Reading the interface between a minibinder and an AlpA family regulator

The surface this binder covers is a patch of aromatic and aliphatic side chains, bordered by charged residues and a short loop with accessible backbone groups. It belongs to an AlpA family phage regulatory protein from Rhodobacterales, and the binder is a helical minibinder of 86 residues.

Target sequence: MPHASTVWVSVDEIALRFGVSRNTVWRWSRTSENKFPNPVRLTPRVTRWRLADIERFEKALAGASSP

Starting binder: PSPLERLLALARRVDPRAARRYQRYIEGLGRARDEEEYRRNAREAQPYFDHLHALIGRRSREEADRFDRLRDARVESVIREKAAAQ

Backbone model:
Amino acid sequence: MPHASTVWVSVDEIALRFGVSRNTVWRWSRTSENKFPNPVRLTPRVTRWRLADIERFEKALAGASSP
Amino acid sequence: PSPLERLLALARRVDPRAARRYQRYIEGLGRARDEEEYRRNAREAQPYFDHLHALIGRRSREEADRFDRLRDARVESVIREKAAAQ
Repeated sequence: MPHASTVWVSVDEIALRFGVSRNTVWRWSRTSENKFPNPVRLTPRVTRWRLADIERFEKALAGASSP
Repeated sequence: PSPLERLLALARRVDPRAARRYQRYIEGLGRARDEEEYRRNAREAQPYFDHLHALIGRRSREEADRFDRLRDARVESVIREKAAAQ
């Protein structure tokens, strides 16, 4: 049984997490806007993000906003 | 006017009570101190967004599309503020 191997996150899951449209998630990905993590193309038709990368991005934003 | 102000103005025109609830959560994104608090606000905002978006769309598809873009602009504004604070 795999333990803490890679957990993959879809564009829909990211859109929900951040409260934006899928189109905006794709645009962040293309432009690397705000250091948004690069996706991984798992197959020619399947693109995902590492959950760890998304969580790191979320935590950096939350921690950076603290006075 | 900010994307947030324009977003809420559209919402108030179709359902002032839902707009007030939505406002709480969409403003909460900026106040969130950690990832879980952010996600909770985003999750709670979603059914109000869907409801308001549908009501706006009954009147104008173009305005519903604009509401969607304003929501994205609000979120991007929050992200830029948090990134700039580093």

The binder's third helix lies against target R17, F18 and E58. Its fourth runs from the target's G19 to S21 loop across W28 toward L61. All structures here are computed, and each effect reflects how a model rates the interface rather than any measurement. Each design makes one mutation in the parent sequence, meaning the best binder up to that point.

The first design is D68P, in the fourth helix, where the aspartate only grazes target S21. For this variant, we'd expect binding to be far weaker than the parent's. The model no longer places the binder with confidence. With so little direct contact to lose, the likely cause is the backbone: proline lacks an amide hydrogen and tends to disrupt a helix from within.

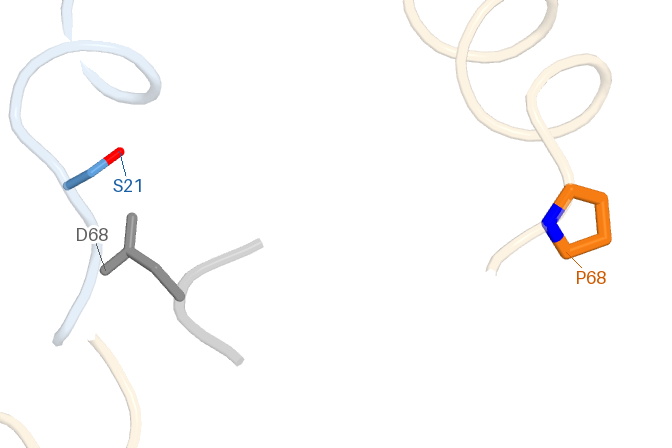
D68P overlaid on the parent's pose, with the old side chain in gray, the new one in orange and target S21 in blue. Here and below, any dashes link polar atoms that lie close in one sampled model; the text counts only contacts that most of the models share.

R80E reverses the charge of a fourth-helix arginine that forms a salt bridge with target E33. The predicted effect on binding has no clear direction, so the parent stays. The glutamate just brushes target N34, which suggests that the salt bridge contributes little in this background.

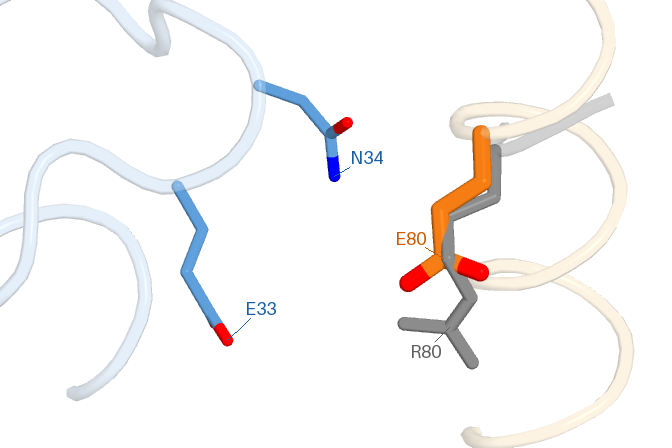
R80E with target E33 and N34.

Q86W changes the binder's C-terminal residue, which sits beyond the helix in faint contact with target A60 and A64. With the parent sequence as the baseline, it sharply lowers predicted affinity. No reliable binding arrangement emerges. The indole may be too bulky here, but the glutamine's light contacts don't explain so large a loss.

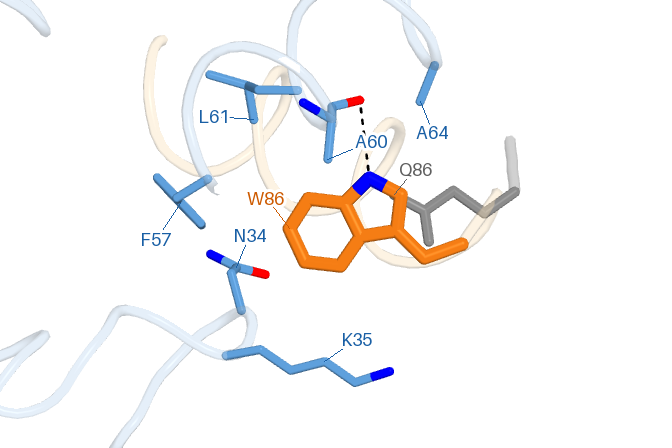
Q86W with target residues including F57, A60, L61 and A64.

R71H replaces a fourth-helix arginine that hydrogen bonds to the backbone of target G19 and rests against G19 and V20. We'd expect this variant to bind much more weakly than the parent. The modelled complex is too uncertain to read contacts from. Histidine is shorter and mostly neutral, so it probably cannot reach the loop carbonyl as arginine does.

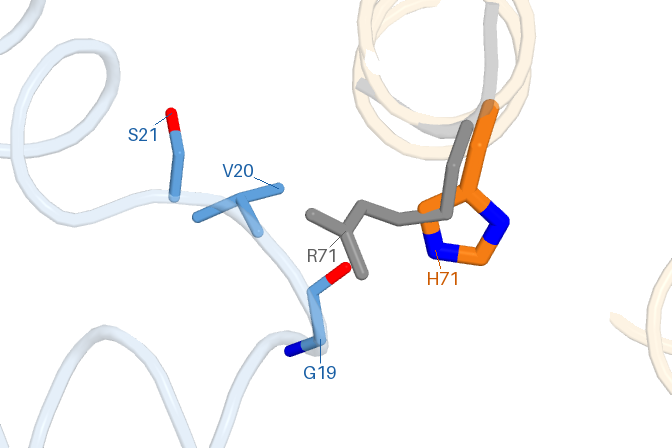
R71H overlaid on the parent's pose, beside target G19, V20 and S21.

Near the end of the same helix, K82V swaps out a lysine that lies against target L61. Predicted binding heads steeply downward, and the binder has no dependable position on the target. Lysine's long methylene chain can serve as a flexible hydrophobic contact. Valine may lack the reach for that, and its branching close to the backbone also suits helices less well.

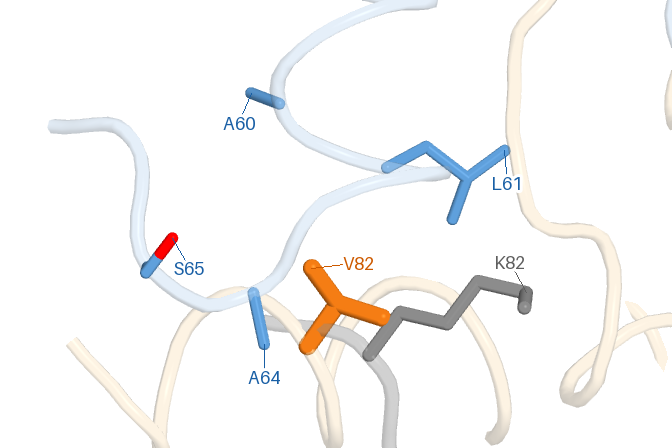
K82V with target A60, L61, A64 and S65.

E76Q removes a charge from the middle of the fourth helix. The glutamate forms a salt bridge with target R27 and a hydrogen bond with W28, while sitting near the like charge of E33. Relative to the parent sequence, the mutation greatly lowers computed affinity. The model cannot settle on a pose. Since glutamine is almost the same size, I'd infer that pairing with R27 matters more than any repulsion from E33.

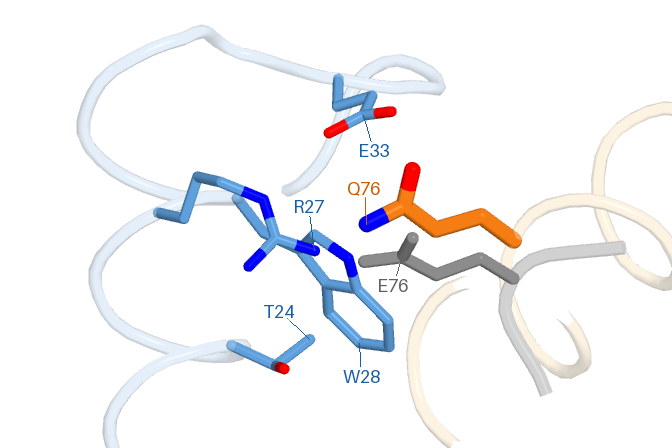
E76Q with target T24, R27, W28 and E33.

E76H puts an imidazole ring in place of that same partner of target R27 and W28. Here we'd expect far weaker binding than the parent's. The binder's placement is again uncertain. Histidine can form hydrogen bonds, as glutamine can, but neither supplies the carboxylate that this site appears to need.

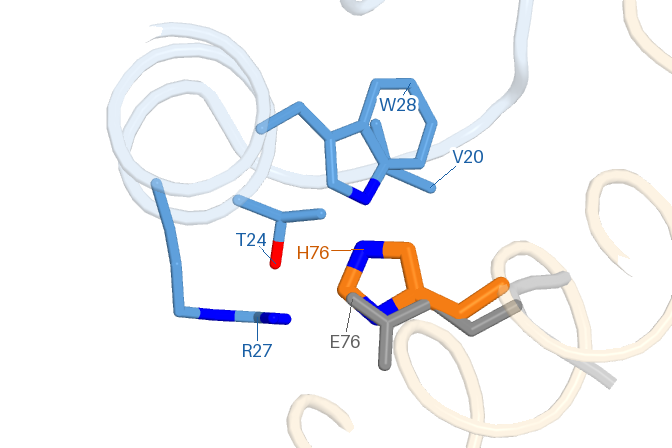
E76H overlaid on the parent's pose, with target V20, T24, R27 and W28.

E35P sits at the start of the third helix, where the binder's glutamate leans on target E58. The predicted direction for binding is upward, and this design becomes the parent sequence. Proline keeps the E58 contact and adds target K59 and A62. It plausibly helps by replacing an acid next to another acid with a nonpolar ring. A helix's first turn also accommodates proline well, because the amide hydrogens there aren't needed for helical hydrogen bonds.

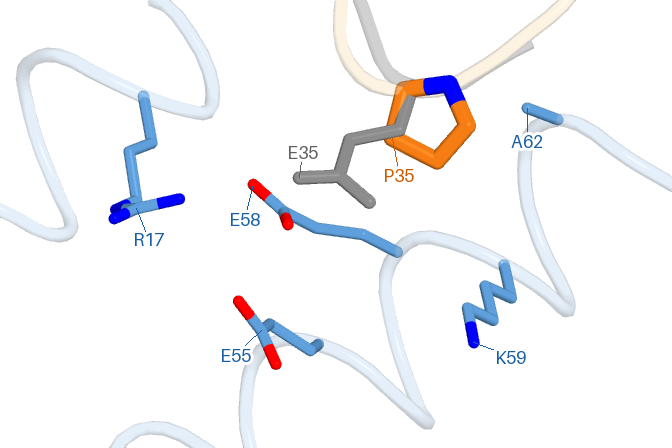
E35P with target residues including E58, K59 and A62.

On the P35 parent, I79Y changes a fourth-helix isoleucine nestled among target W28, N34 and L61. Against that baseline, it lowers predicted affinity. Tyrosine keeps L61 and reaches target F18, but gives up W28 and N34. The long, flat ring seems to fit this patch less well than a compact aliphatic group.

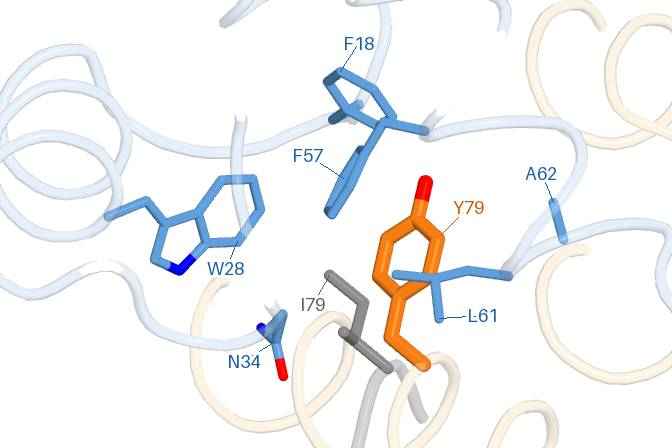
I79Y with target residues including F18, W28, N34 and L61.

R39Y alters a third-helix arginine that forms a salt bridge with target E58 and lies against R17, despite their shared positive charge. For this variant, we'd expect weaker binding than the parent's. Tyrosine touches both residues and hydrogen bonds to E58. Apparently a neutral hydrogen bond, even with the repulsion gone, doesn't repay the loss of the ion pair.

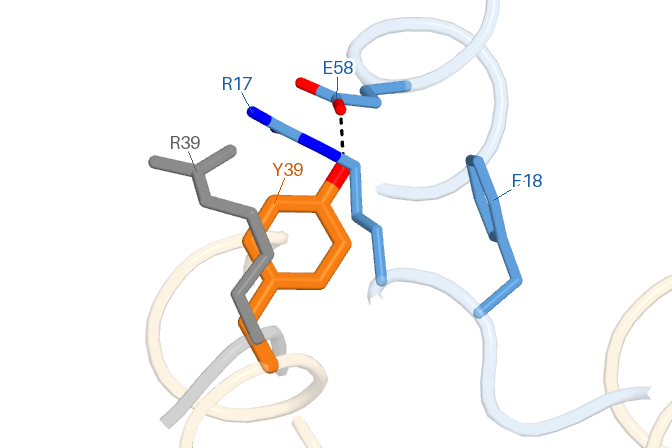
R39Y with target R17, F18 and E58.

R71H now appears in the P35 background, again replacing the arginine that meets target V20 and the G19 backbone. The computed effect on binding is a large drop, with no trustworthy pose. The gain on the third helix doesn't seem to make this hold on the loop dispensable.

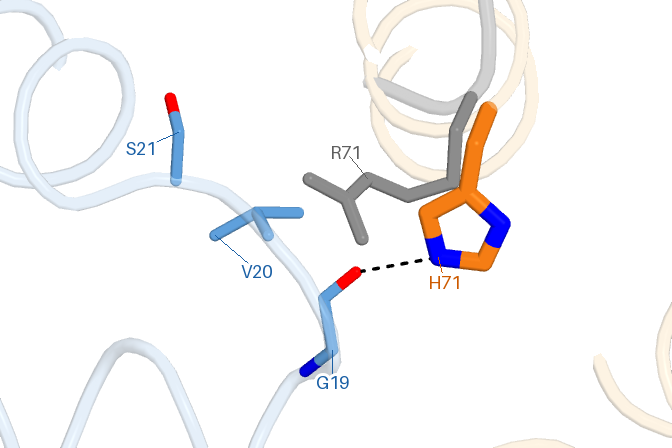
R71H with target G19, V20 and S21.

P35M exchanges the proline touching target E58, K59 and A62 for a longer, flexible side chain. With the parent sequence as the baseline, it raises predicted affinity, and M35 is carried forward. Methionine still meets E58 but now reaches target F18 and L61. Elsewhere, binder Q46 picks up target L16 and binder V75 picks up W28, while binder K82 leaves L61. Like proline, methionine avoids placing an acid by E58, and its reach into the hydrophobic patch probably accounts for the further gain.

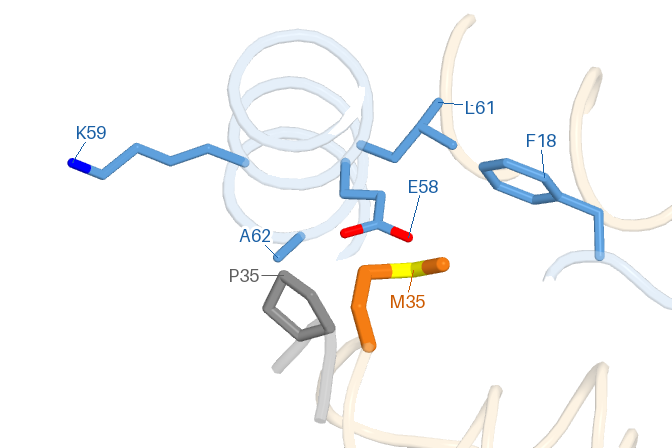
P35M with target F18, E58, K59, L61 and A62.

In the M35 parent, E76H replaces a glutamate that pairs with target R27, both hydrogen bonds to and lies against W28, and sits near E33. We'd expect this variant to bind far more weakly than its parent. This time the contacts can be read: histidine touches and hydrogen bonds to E33, abandoning R27 and W28. Binder K82 also regains target L61, and binder Q46 loses L16. This supports the idea that the negative charge is what keeps position 76 engaged with R27.

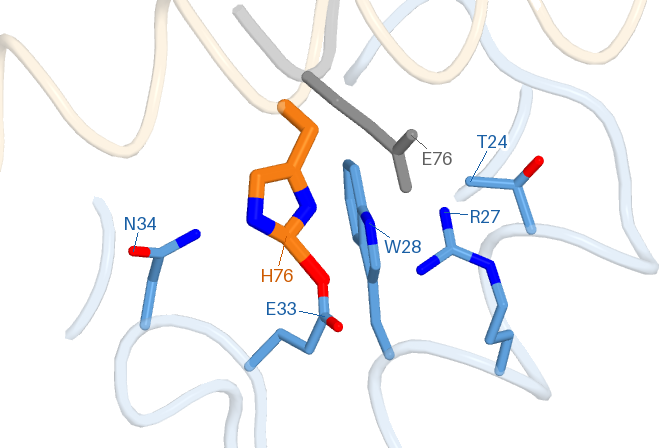
E76H with target T24, R27, W28, E33 and N34.

One helical turn earlier, D72V replaces an aspartate that touches target V20 and hydrogen bonds to the S21 backbone and the S21 and T24 side chains. Predicted binding falls steeply, and the model offers no convincing complex. A carboxylate can accept several hydrogen bonds from clustered amide and hydroxyl groups. Valine's side chain accepts none, and would likely cover those groups without satisfying them.

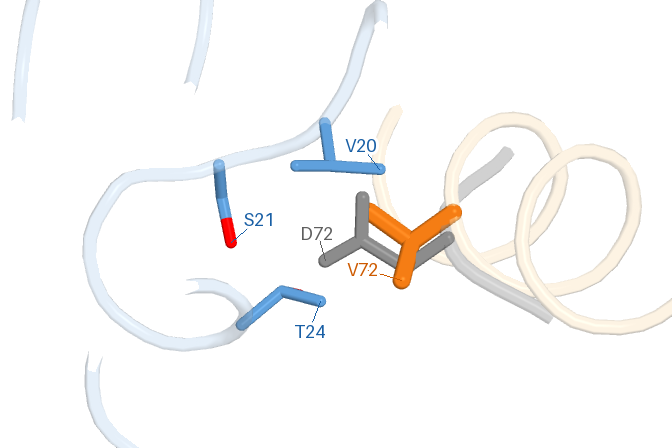
D72V with target V20, S21 and T24.

R80Y puts an aromatic ring where the binder's arginine pairs with target E33. Compared with the parent sequence, it greatly lowers modelled affinity. Tyrosine finds no consistent partner, and binder E76 is no longer close to E33. The missing salt bridge is a poor explanation alone, since R80E loses it at no evident cost, although in an earlier parent. The ring may disturb the local arrangement, but the contacts don't settle this.

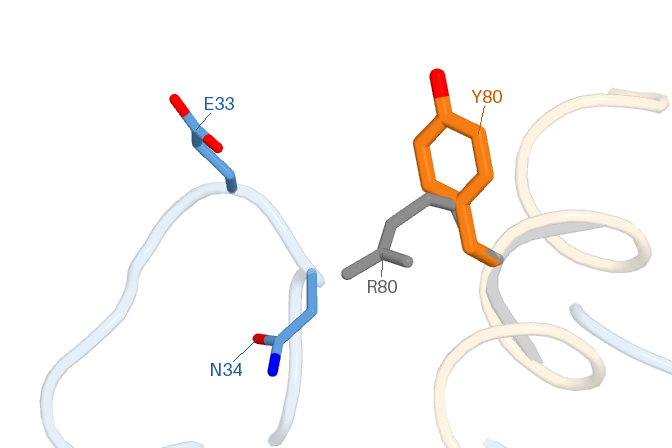
R80Y with target E33 and N34.

A42T enlarges a third-helix alanine that skims target L16, R17, F18 and G19. For this variant, we'd expect binding to be weaker than the parent's. Threonine makes the same glancing contacts, but packing is lost between binder R39 and target R17, Q46 and L16, and V75 and W28. The extra bulk may act as a wedge that holds the surfaces apart.

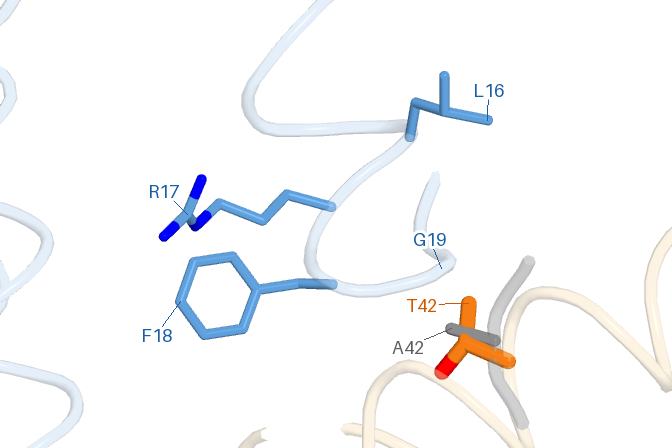
A42T with target L16, R17, F18 and G19.

A83H changes an alanine near the end of the fourth helix that sits against target N34. Taking the parent sequence as the baseline, it lowers predicted affinity. Histidine keeps that contact, hydrogen bonds to the N34 backbone and reaches target L61, so the contacts don't explain the decline. Burying a polar ring or losing alanine's strong helix preference could cost more than the new interactions return.

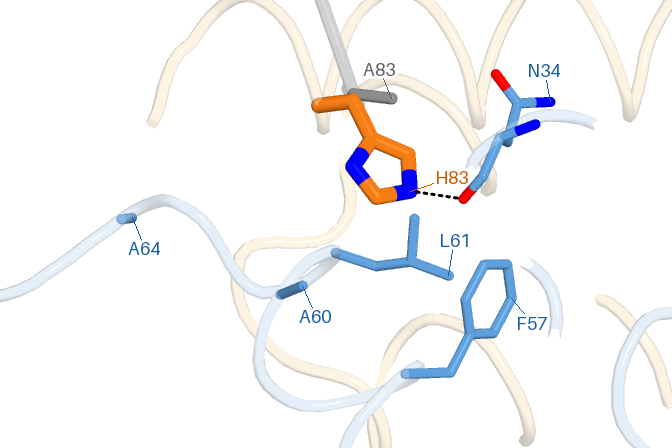
A83H with target N34, F57, A60, L61 and A64.

The best design overall is the M35 variant, which differs from the starting binder only by E35M. Its modelled interface is confident, and its predicted binding is far stronger than the starting binder's.

Final binder: PSPLERLLALARRVDPRAARRYQRYIEGLGRARDMEEYRRNAREAQPYFDHLHALIGRRSREEADRFDRLRDARVESVIREKAAAQ

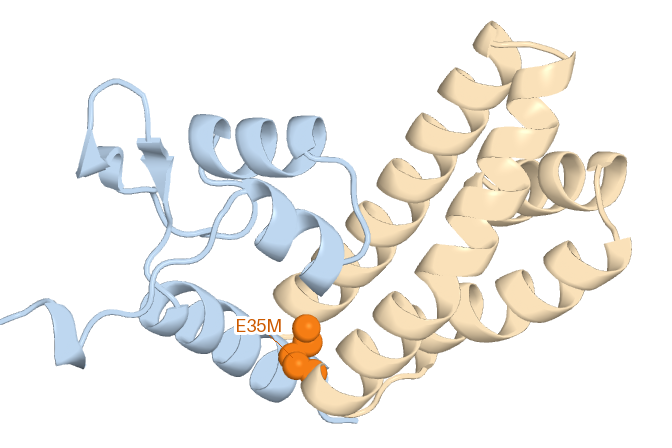
The whole final complex, with the target in pale blue, the binder in pale orange and the E35M side chain as orange spheres.

For this target, the predictions favor a binder with precise polar anchors on its fourth helix: arginine at 71 for the target's G19 backbone, aspartate at 72 for S21 and T24, and glutamate at 76 for R27 and W28. Beside them, compact aliphatic residues at 75 and 79 cover target V20, W28 and L61. On the third helix, they favor a flexible hydrophobic residue at 35 that reaches target F18 and L61, and arginine at 39 to pair with E58. Binder Y38 rests on target F18 and hydrogen bonds to its backbone, though no mutation tests Y38 or V75.

The predictions also favor keeping binder positions 42 and 83 small, while position 80 accepts glutamate as well as arginine in the starting background. They argue against an acid at 35, proline at 68, valine at 82, neutral replacements for the charged anchors, and large aromatic side chains at 79, 80 or 86.